# Side-chain substitutions in a minibinder against a Streptomyces HxlR family regulator

A lone glutamate stood out among the arginines and lysines of the site examined here, on an HxlR family transcriptional regulator from Streptomyces. All structures and binding outcomes below were computed, and none was measured.

Target sequence: MVHRRHDPDVCGVTAAIAVIEGKWKTTLLWLLESGPHRPAELRRRVPGLSEKVLTGALREMEADGLVHREVHDVLPPKTVYSLTAFGRELSEALAPLSDWGHRRLERLAEAVPPAS

Starting 93-residue minibinder: SKESIKEEIRRLFYELVYARFKEGDSKKGDKIEAELKKLAKKYFKNPEHIEKFEDLLDEPIDFAGDFKNFEDYKDFLFNILEKIFEQAEKEDQ

Computed backbone of the complex, before any changes:
């Protein structure tokens, strides 16, 4: 629930949703919970995620302080992404919301008649 | 010949970078990558060099965000490709 004594134009939930908006950022957070990943590893684990979209999402997440990008000076050069402490806090905060969402999906599946 | 394979790798590598960076066509890129992996096995004798080349096909994609335009990104990647070729050729001689 938003706290009404702060800025009435900005609620905490709205602020949190803004940083996870888009098709892929919650999935990327979830994958990074298991540890650091190279972008190529993330792309292979997410069907339909193009290189360009992945790079954009990771850079936005970095700008929002959710992930840390480490560059390894080897041949070829490599990058590795990991959750920051702040990103891990967000990931943990999303767990109850994810559980609620799964229960919603179950309700929708129960409402759809079986195909004849 | 070995030089013929090397030139084909350069040509397909350009097409890979263009497909992924300019066109945003991952399916086309994956097909080109598969061909490049086959050529790399024909060209490189040392598995370590094959691995470095295969890493180049995947790992530097994040660096696209560090460049303002396609030409600079392409030049960055080709510089890396040529370093891999140079390293492999030094070991063959």
């Amino acid at each position: 629930m938003v706290h009404r004594r702060h800025d009435p134009d900005v609620c905490g939930v709205t602020a949190a949703i803004a940083v996870i908006e888009g098709k892929w950022k919650t999935t990327l957070l979830w994958l990074l919970e298991s540890g650091p990943h190279r972008p190529a590893e993330l792309r292979r684990r997410v069907p339909g995620l193009s290189e360009k979209v992945l790079t954009g999402a990771l850079r936005e997440m970095e700008a929002d302080g959710l992930v840390h990008r480490e560059v390894h000076d080897v041949l070829p050069p490599k990058t590795v992404y990991s959750l920051t402490a702040f990103g891990r806090e967000l990931s943990e905060a999303l767990a109850p919301l994810s559980d609620w969402g799964h229960r919603r999906l179950e309700r929708l599946a129960e409402a759809v008649p079986p195909a004849s | 010949s070995k030089e013929s394979i090397k030139e084909e790798i350069r040509r397909l590598f350009y097409e890979l970078v263009y497909a992924r960076f300019k066109e945003g066509d991952s399916k086309k890129g994956d097909k080109i990558e598969a061909e490049l992996k086959k050529l790399a096995k024909k060209y490189f004798k040392n598995p370590e060099h094959i691995e470095k080349f295969e890493d180049l096909l995947d790992e530097p994609i994040d660096f696209a965000g560090d460049f303002k335009n396609f030409e600079d990104y392409k030049d960055f990647l080709f510089n890396i490709l040529e370093k891999i070729f140079e390293q492999a050729e030094k070991e063959d001689q």

That glutamate, the target's E51, lay on a helix, as did P39, A40, R43, R44 and K52. Loops supplied R38 and L75–P77, and strands supplied R69, K78 and T79. Each variant was made from and compared with the template, the best design up to that point.

## Q87E

Q87, in binder helix 4, grazed the target's L75. Upon its substitution with glutamate, the complex was predicted to form less readily. E87 packed against L75, while the binder's F63 lost the target's K78. A charge beside a hydrophobic side chain may have been costly.

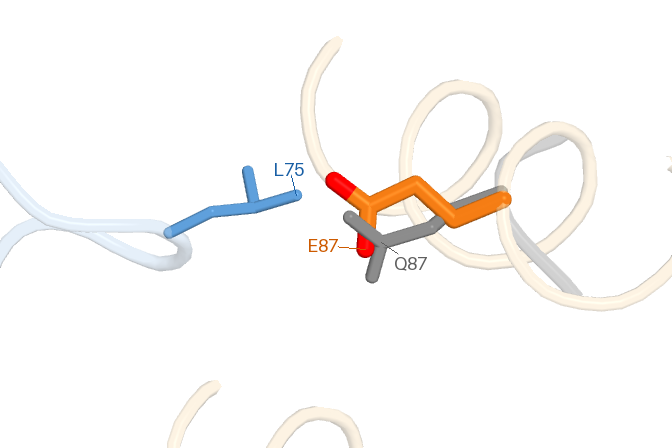
Q87E beside the target's L75, with the old side chain gray, the new one orange and target residues blue. Here and below, any dashes link polar atoms that lie close in one sampled model; a bond that most other predictions lack is treated as absent in the text.

## E59S

E59, in binder helix 3, lay against the target's R38 and K78 and formed a salt bridge with R38. E59S was a predicted gain for binding and entered the template. Serine only brushed R38, P76 and P77, but the binder's D58 and D62 now packed on R38, and I61 on R43. A shorter side chain probably let the helix settle closer.

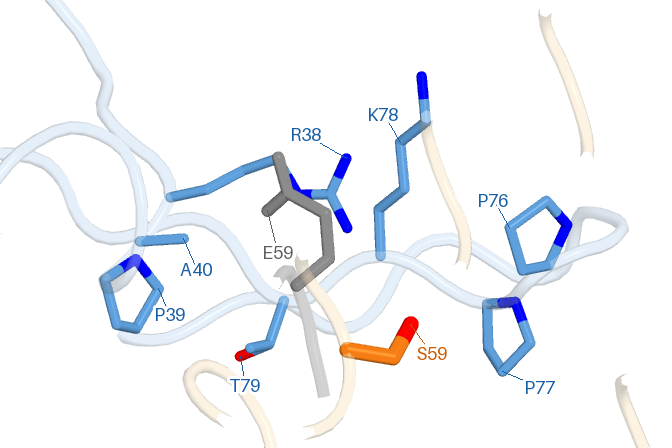
E59S among the target's R38, P39, A40 and P76–T79.

## S59V

Valine next replaced that serine and its light contacts with R38, P76 and P77. In predicted binding, the variant was on par with the template, which kept serine. V59 packed on the target's P76, while the binder's D55 lost its packing on K78. Compactness apparently mattered more here than polarity.

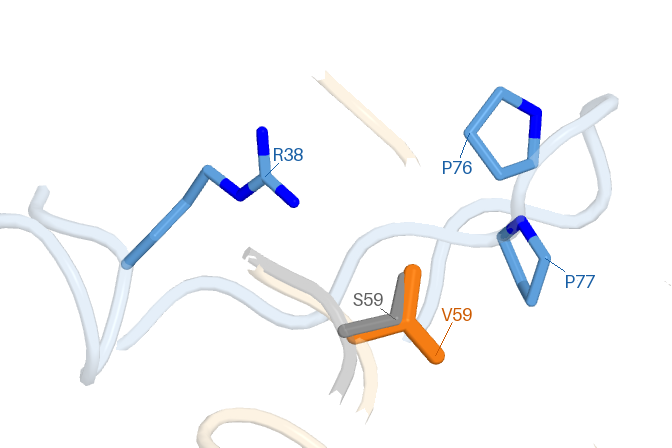
S59V beside the target's R38, P76 and P77.

## F76W

F76, in binder helix 4, made only marginal contact with the target's P77. The tryptophan variant was modelled to associate about as readily as the template and was not retained. Its larger ring packed on P77, but the binder's I61 lost R43, so gains and losses may have cancelled.

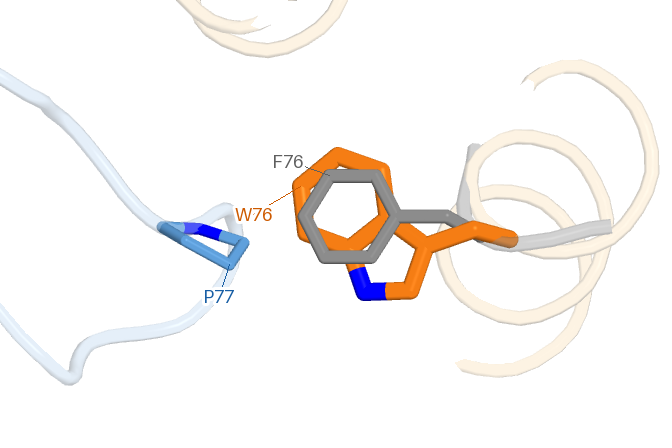
F76W beside the target's P77.

## E33N

E33, in binder helix 2, just reached the target's R44. The computed effect of E33N on binding was essentially null, and the template stood. Asparagine made no lasting target contact, suggesting that the glutamate had contributed little.

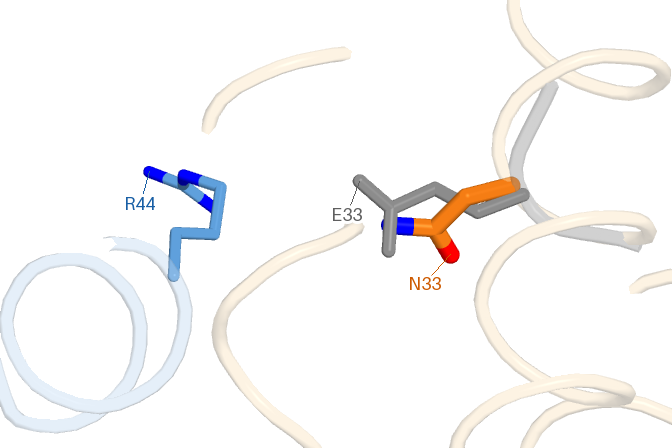
E33N near the target's R44.

## F63V

F63, in binder helix 3, rested on the target's P77 and T79. With valine there, predicted binding weakened. V63 scarcely reached T79, and the binder's D62 also lost its packing on that residue. Valine was probably too short to cover this surface.

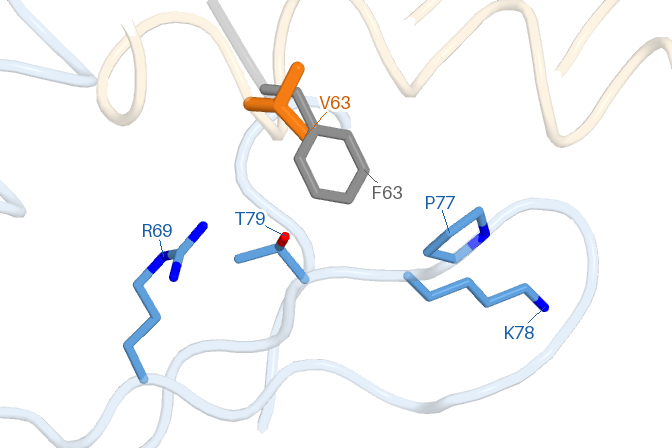
F63V facing the target's R69, P77, K78 and T79.

## S26V, F63V and D66G

This variant combined F63V with substitutions of S26, in binder helix 2, which hydrogen-bonded to the target's E51, and D66, a loop residue salt-bridged to R69. Upon these changes, the complex was predicted to form far less readily. V26 packed on the target's G48 and S50, V63 grazed R69, and G66 had no stable contact. Losing both polar links plausibly compounded the cost of F63V, although their shares could not be separated.

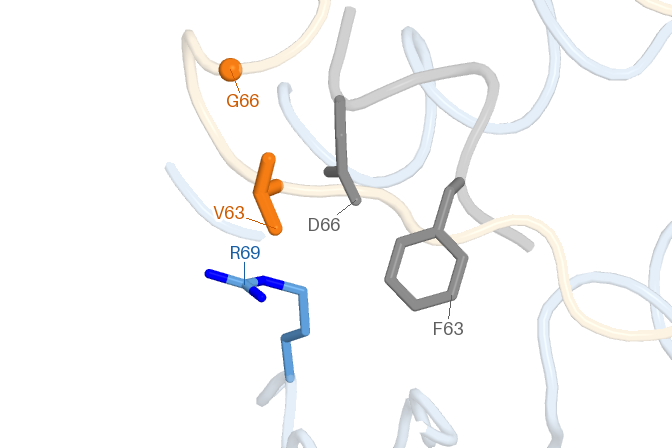
F63V and D66G near the target's R69, with the old binder laid onto the new pose.

## F63L

Leucine was next placed at F63, over the target's P77 and T79. F63L was a predicted loss for binding. Like valine, leucine hardly touched T79, and the binder's I61 and I84 lost R43 and L75, respectively. Hydrophobicity alone seemed insufficient, pointing to a need for the broad aromatic ring.

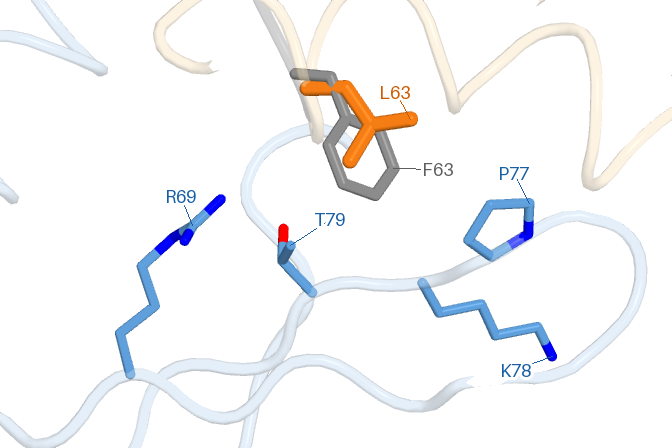
F63L facing the target's R69, P77, K78 and T79.

## A64L

A64, in the binder loop after helix 3, had no stable target contact. In predicted binding, A64L made the binder superior to the template, and it was carried forward. Leucine packed on the target's E51 and K52, probably against their aliphatic stems. This apparently outweighed the packing that the binder's D62 and F63 lost on T79.

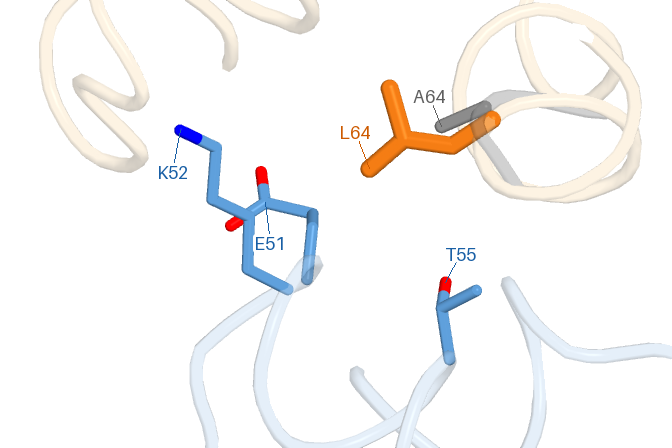
A64L beside the target's E51, K52 and T55.

## E33D, H49D and P60V

None of these binder residues, E33 in helix 2 and H49 and P60 in helix 3, made steady contact with the target. The triple variant was modelled to associate more readily and became the template. The new side chains also lacked such contacts, but the binder's S59 gained hydrogen bonds to the target's R38 and the P77 backbone, and R20 packed on E51. Removing a proline may have relaxed helix 3, and added negative charge may have suited the basic site, but no single substitution could be credited.

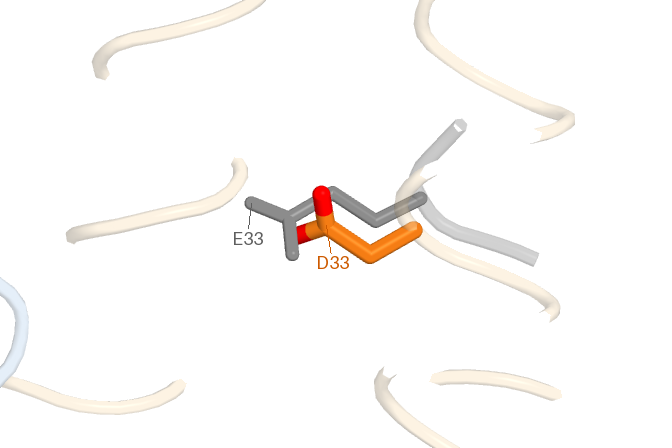
E33D, with no target residue close enough to be drawn.

## D58L

D58, in binder helix 3, packed on the target's A40 and formed a salt bridge with R44. The computed effect of D58L on binding was unfavorable. Leucine packed on R38 and A40 but could not pair with R44, and the salt bridge from the binder's D55 to K78 also disappeared. Charge pairing seemed more valuable here than added packing.

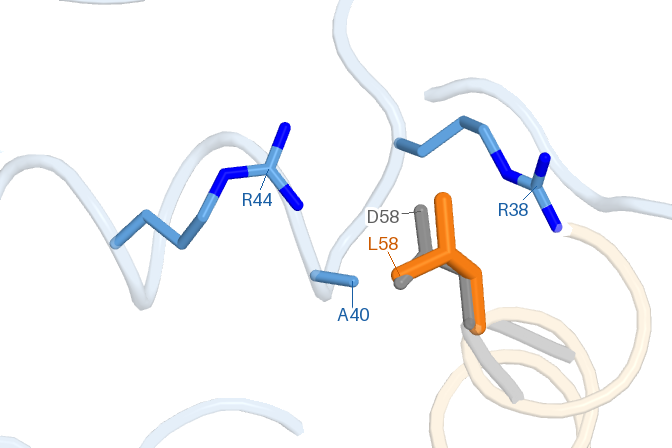
D58L among the target's R38, A40 and R44.

## F21H

F21, in binder helix 1, hydrogen-bonded through its backbone to the target's K52. With histidine, predicted binding was about unchanged, and phenylalanine was kept. The bond persisted, as suits an interaction made by the main chain.

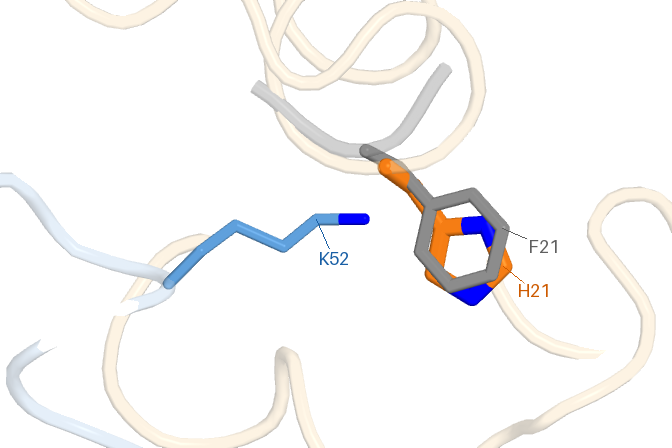
F21H beside the target's K52.

## F21Y, D62S and L64Y

Alongside F21, with its bond to the target's K52, and L64, packed on E51 and K52, this variant altered D62 in binder helix 3. That aspartate packed on R38, P39 and T79, formed a salt bridge with R38, and hydrogen-bonded to A40 and T79. Upon the three substitutions, the complex was predicted to form far less readily. S62 retained only packing on P39, Y64 held only K52, and Y21 lost steady contact. The dismantled aspartate network was a likely contributor, though it was not tested alone.

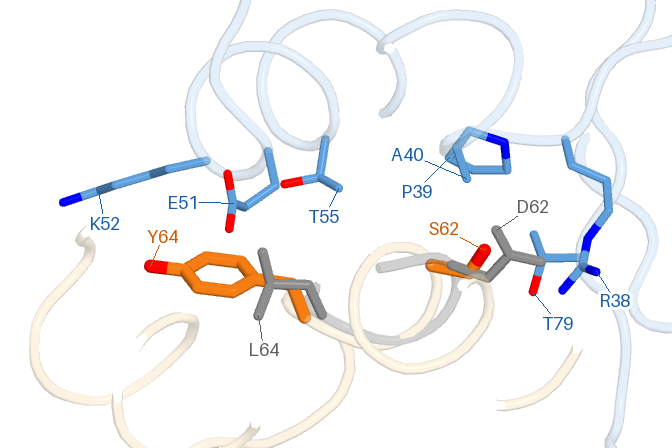
D62S and L64Y with the target's R38–A40, E51, K52, T55 and T79.

## I61R

I61, in binder helix 3, packed against the target's P39, A40 and E51. I61R was a large predicted loss for binding. Arginine formed a salt bridge with E51 but left P39 and brought positive charge close to R43 and R44. Repulsion and lost hydrophobic packing probably overwhelmed the new ion pair.

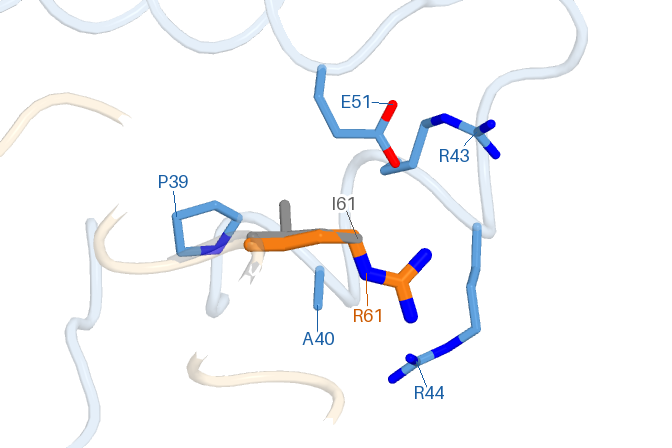
I61R among the target's P39, A40, R43, R44 and E51.

## K83G

K83, in binder helix 4, lay against the target's L75. In predicted binding, the glycine variant was comparable to the template, which was retained. Both position 83 and the binder's I84 lost L75, suggesting that this peripheral packing was dispensable.

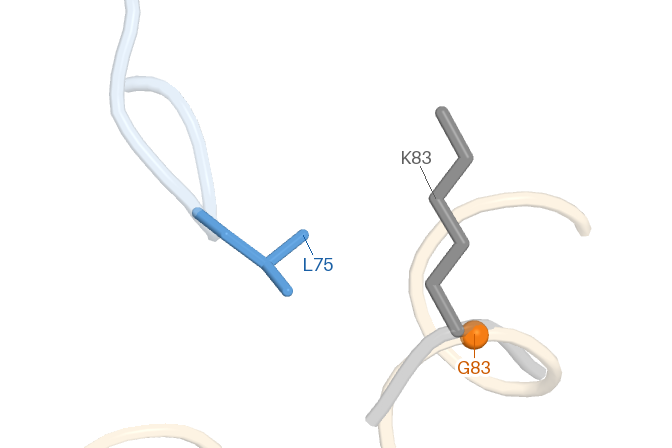
K83G beside the target's L75.

## G24F, I61Y and D62S

G24, in a binder loop, grazed the target's K52, while I61 covered P39, A40 and E51, and D62 engaged R38–A40 and T79. The variant replacing all three was modelled to associate far less readily than the template. F24 found no stable contact, Y61 packed on E51 and K52, and the S62 backbone hydrogen-bonded to the target's R59 and R69. The binder's R20, F21 and S26 also lost contacts, suggesting a shifted pose that could not be assigned to one substitution.

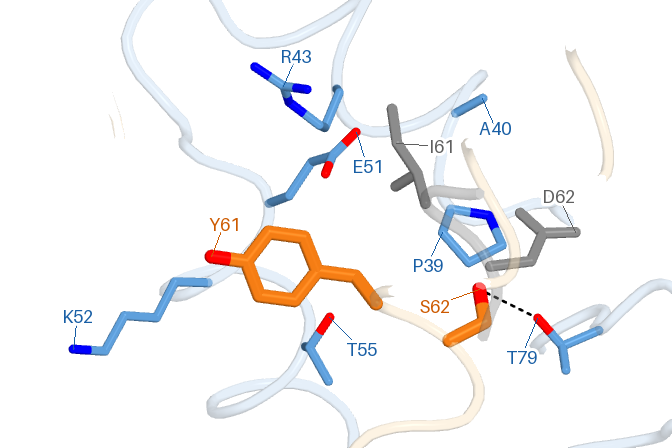
D62S and I61Y with the target's P39, A40, R43, E51, K52, T55 and T79.

## The final design and the preferences of the site

The best design carried E33D, H49D, E59S, P60V and A64L. It was predicted to bind far better than the starting design, with a confidently modelled interface.

Final sequence: SKESIKEEIRRLFYELVYARFKEGDSKKGDKIDAELKKLAKKYFKNPEDIEKFEDLLDSVIDFLGDFKNFEDYKDFLFNILEKIFEQAEKEDQ

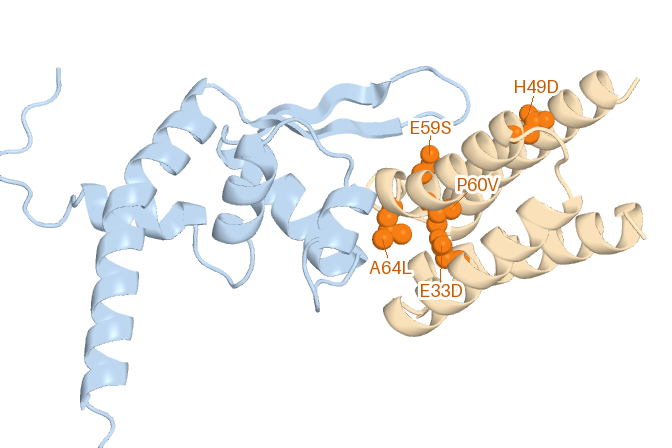
The final complex, with the target pale blue, the binder pale orange and side chains differing from the start as orange spheres.

The predictions favored an interface centered on binder helix 3 and the following loop. Its nonpolar contacts came from isoleucine at 61 over the target's P39 and A40, phenylalanine at 63 over P77 and T79, and leucine at 64 against E51 and K52. Position 59 suited a compact side chain, and position 58 an aspartate paired with R44. The binder's D62, D66 and S26, facing R38, R69 and E51, also appeared worth preserving, although they were changed only in combinations.

Binder positions 21, 33, 76 and 83 tolerated the single substitutions tried. The predictions argued against positive charge at 61, smaller aliphatic residues at 63, glutamate at 59 or 87, and exchanging the salt bridge at 58 for hydrophobic packing.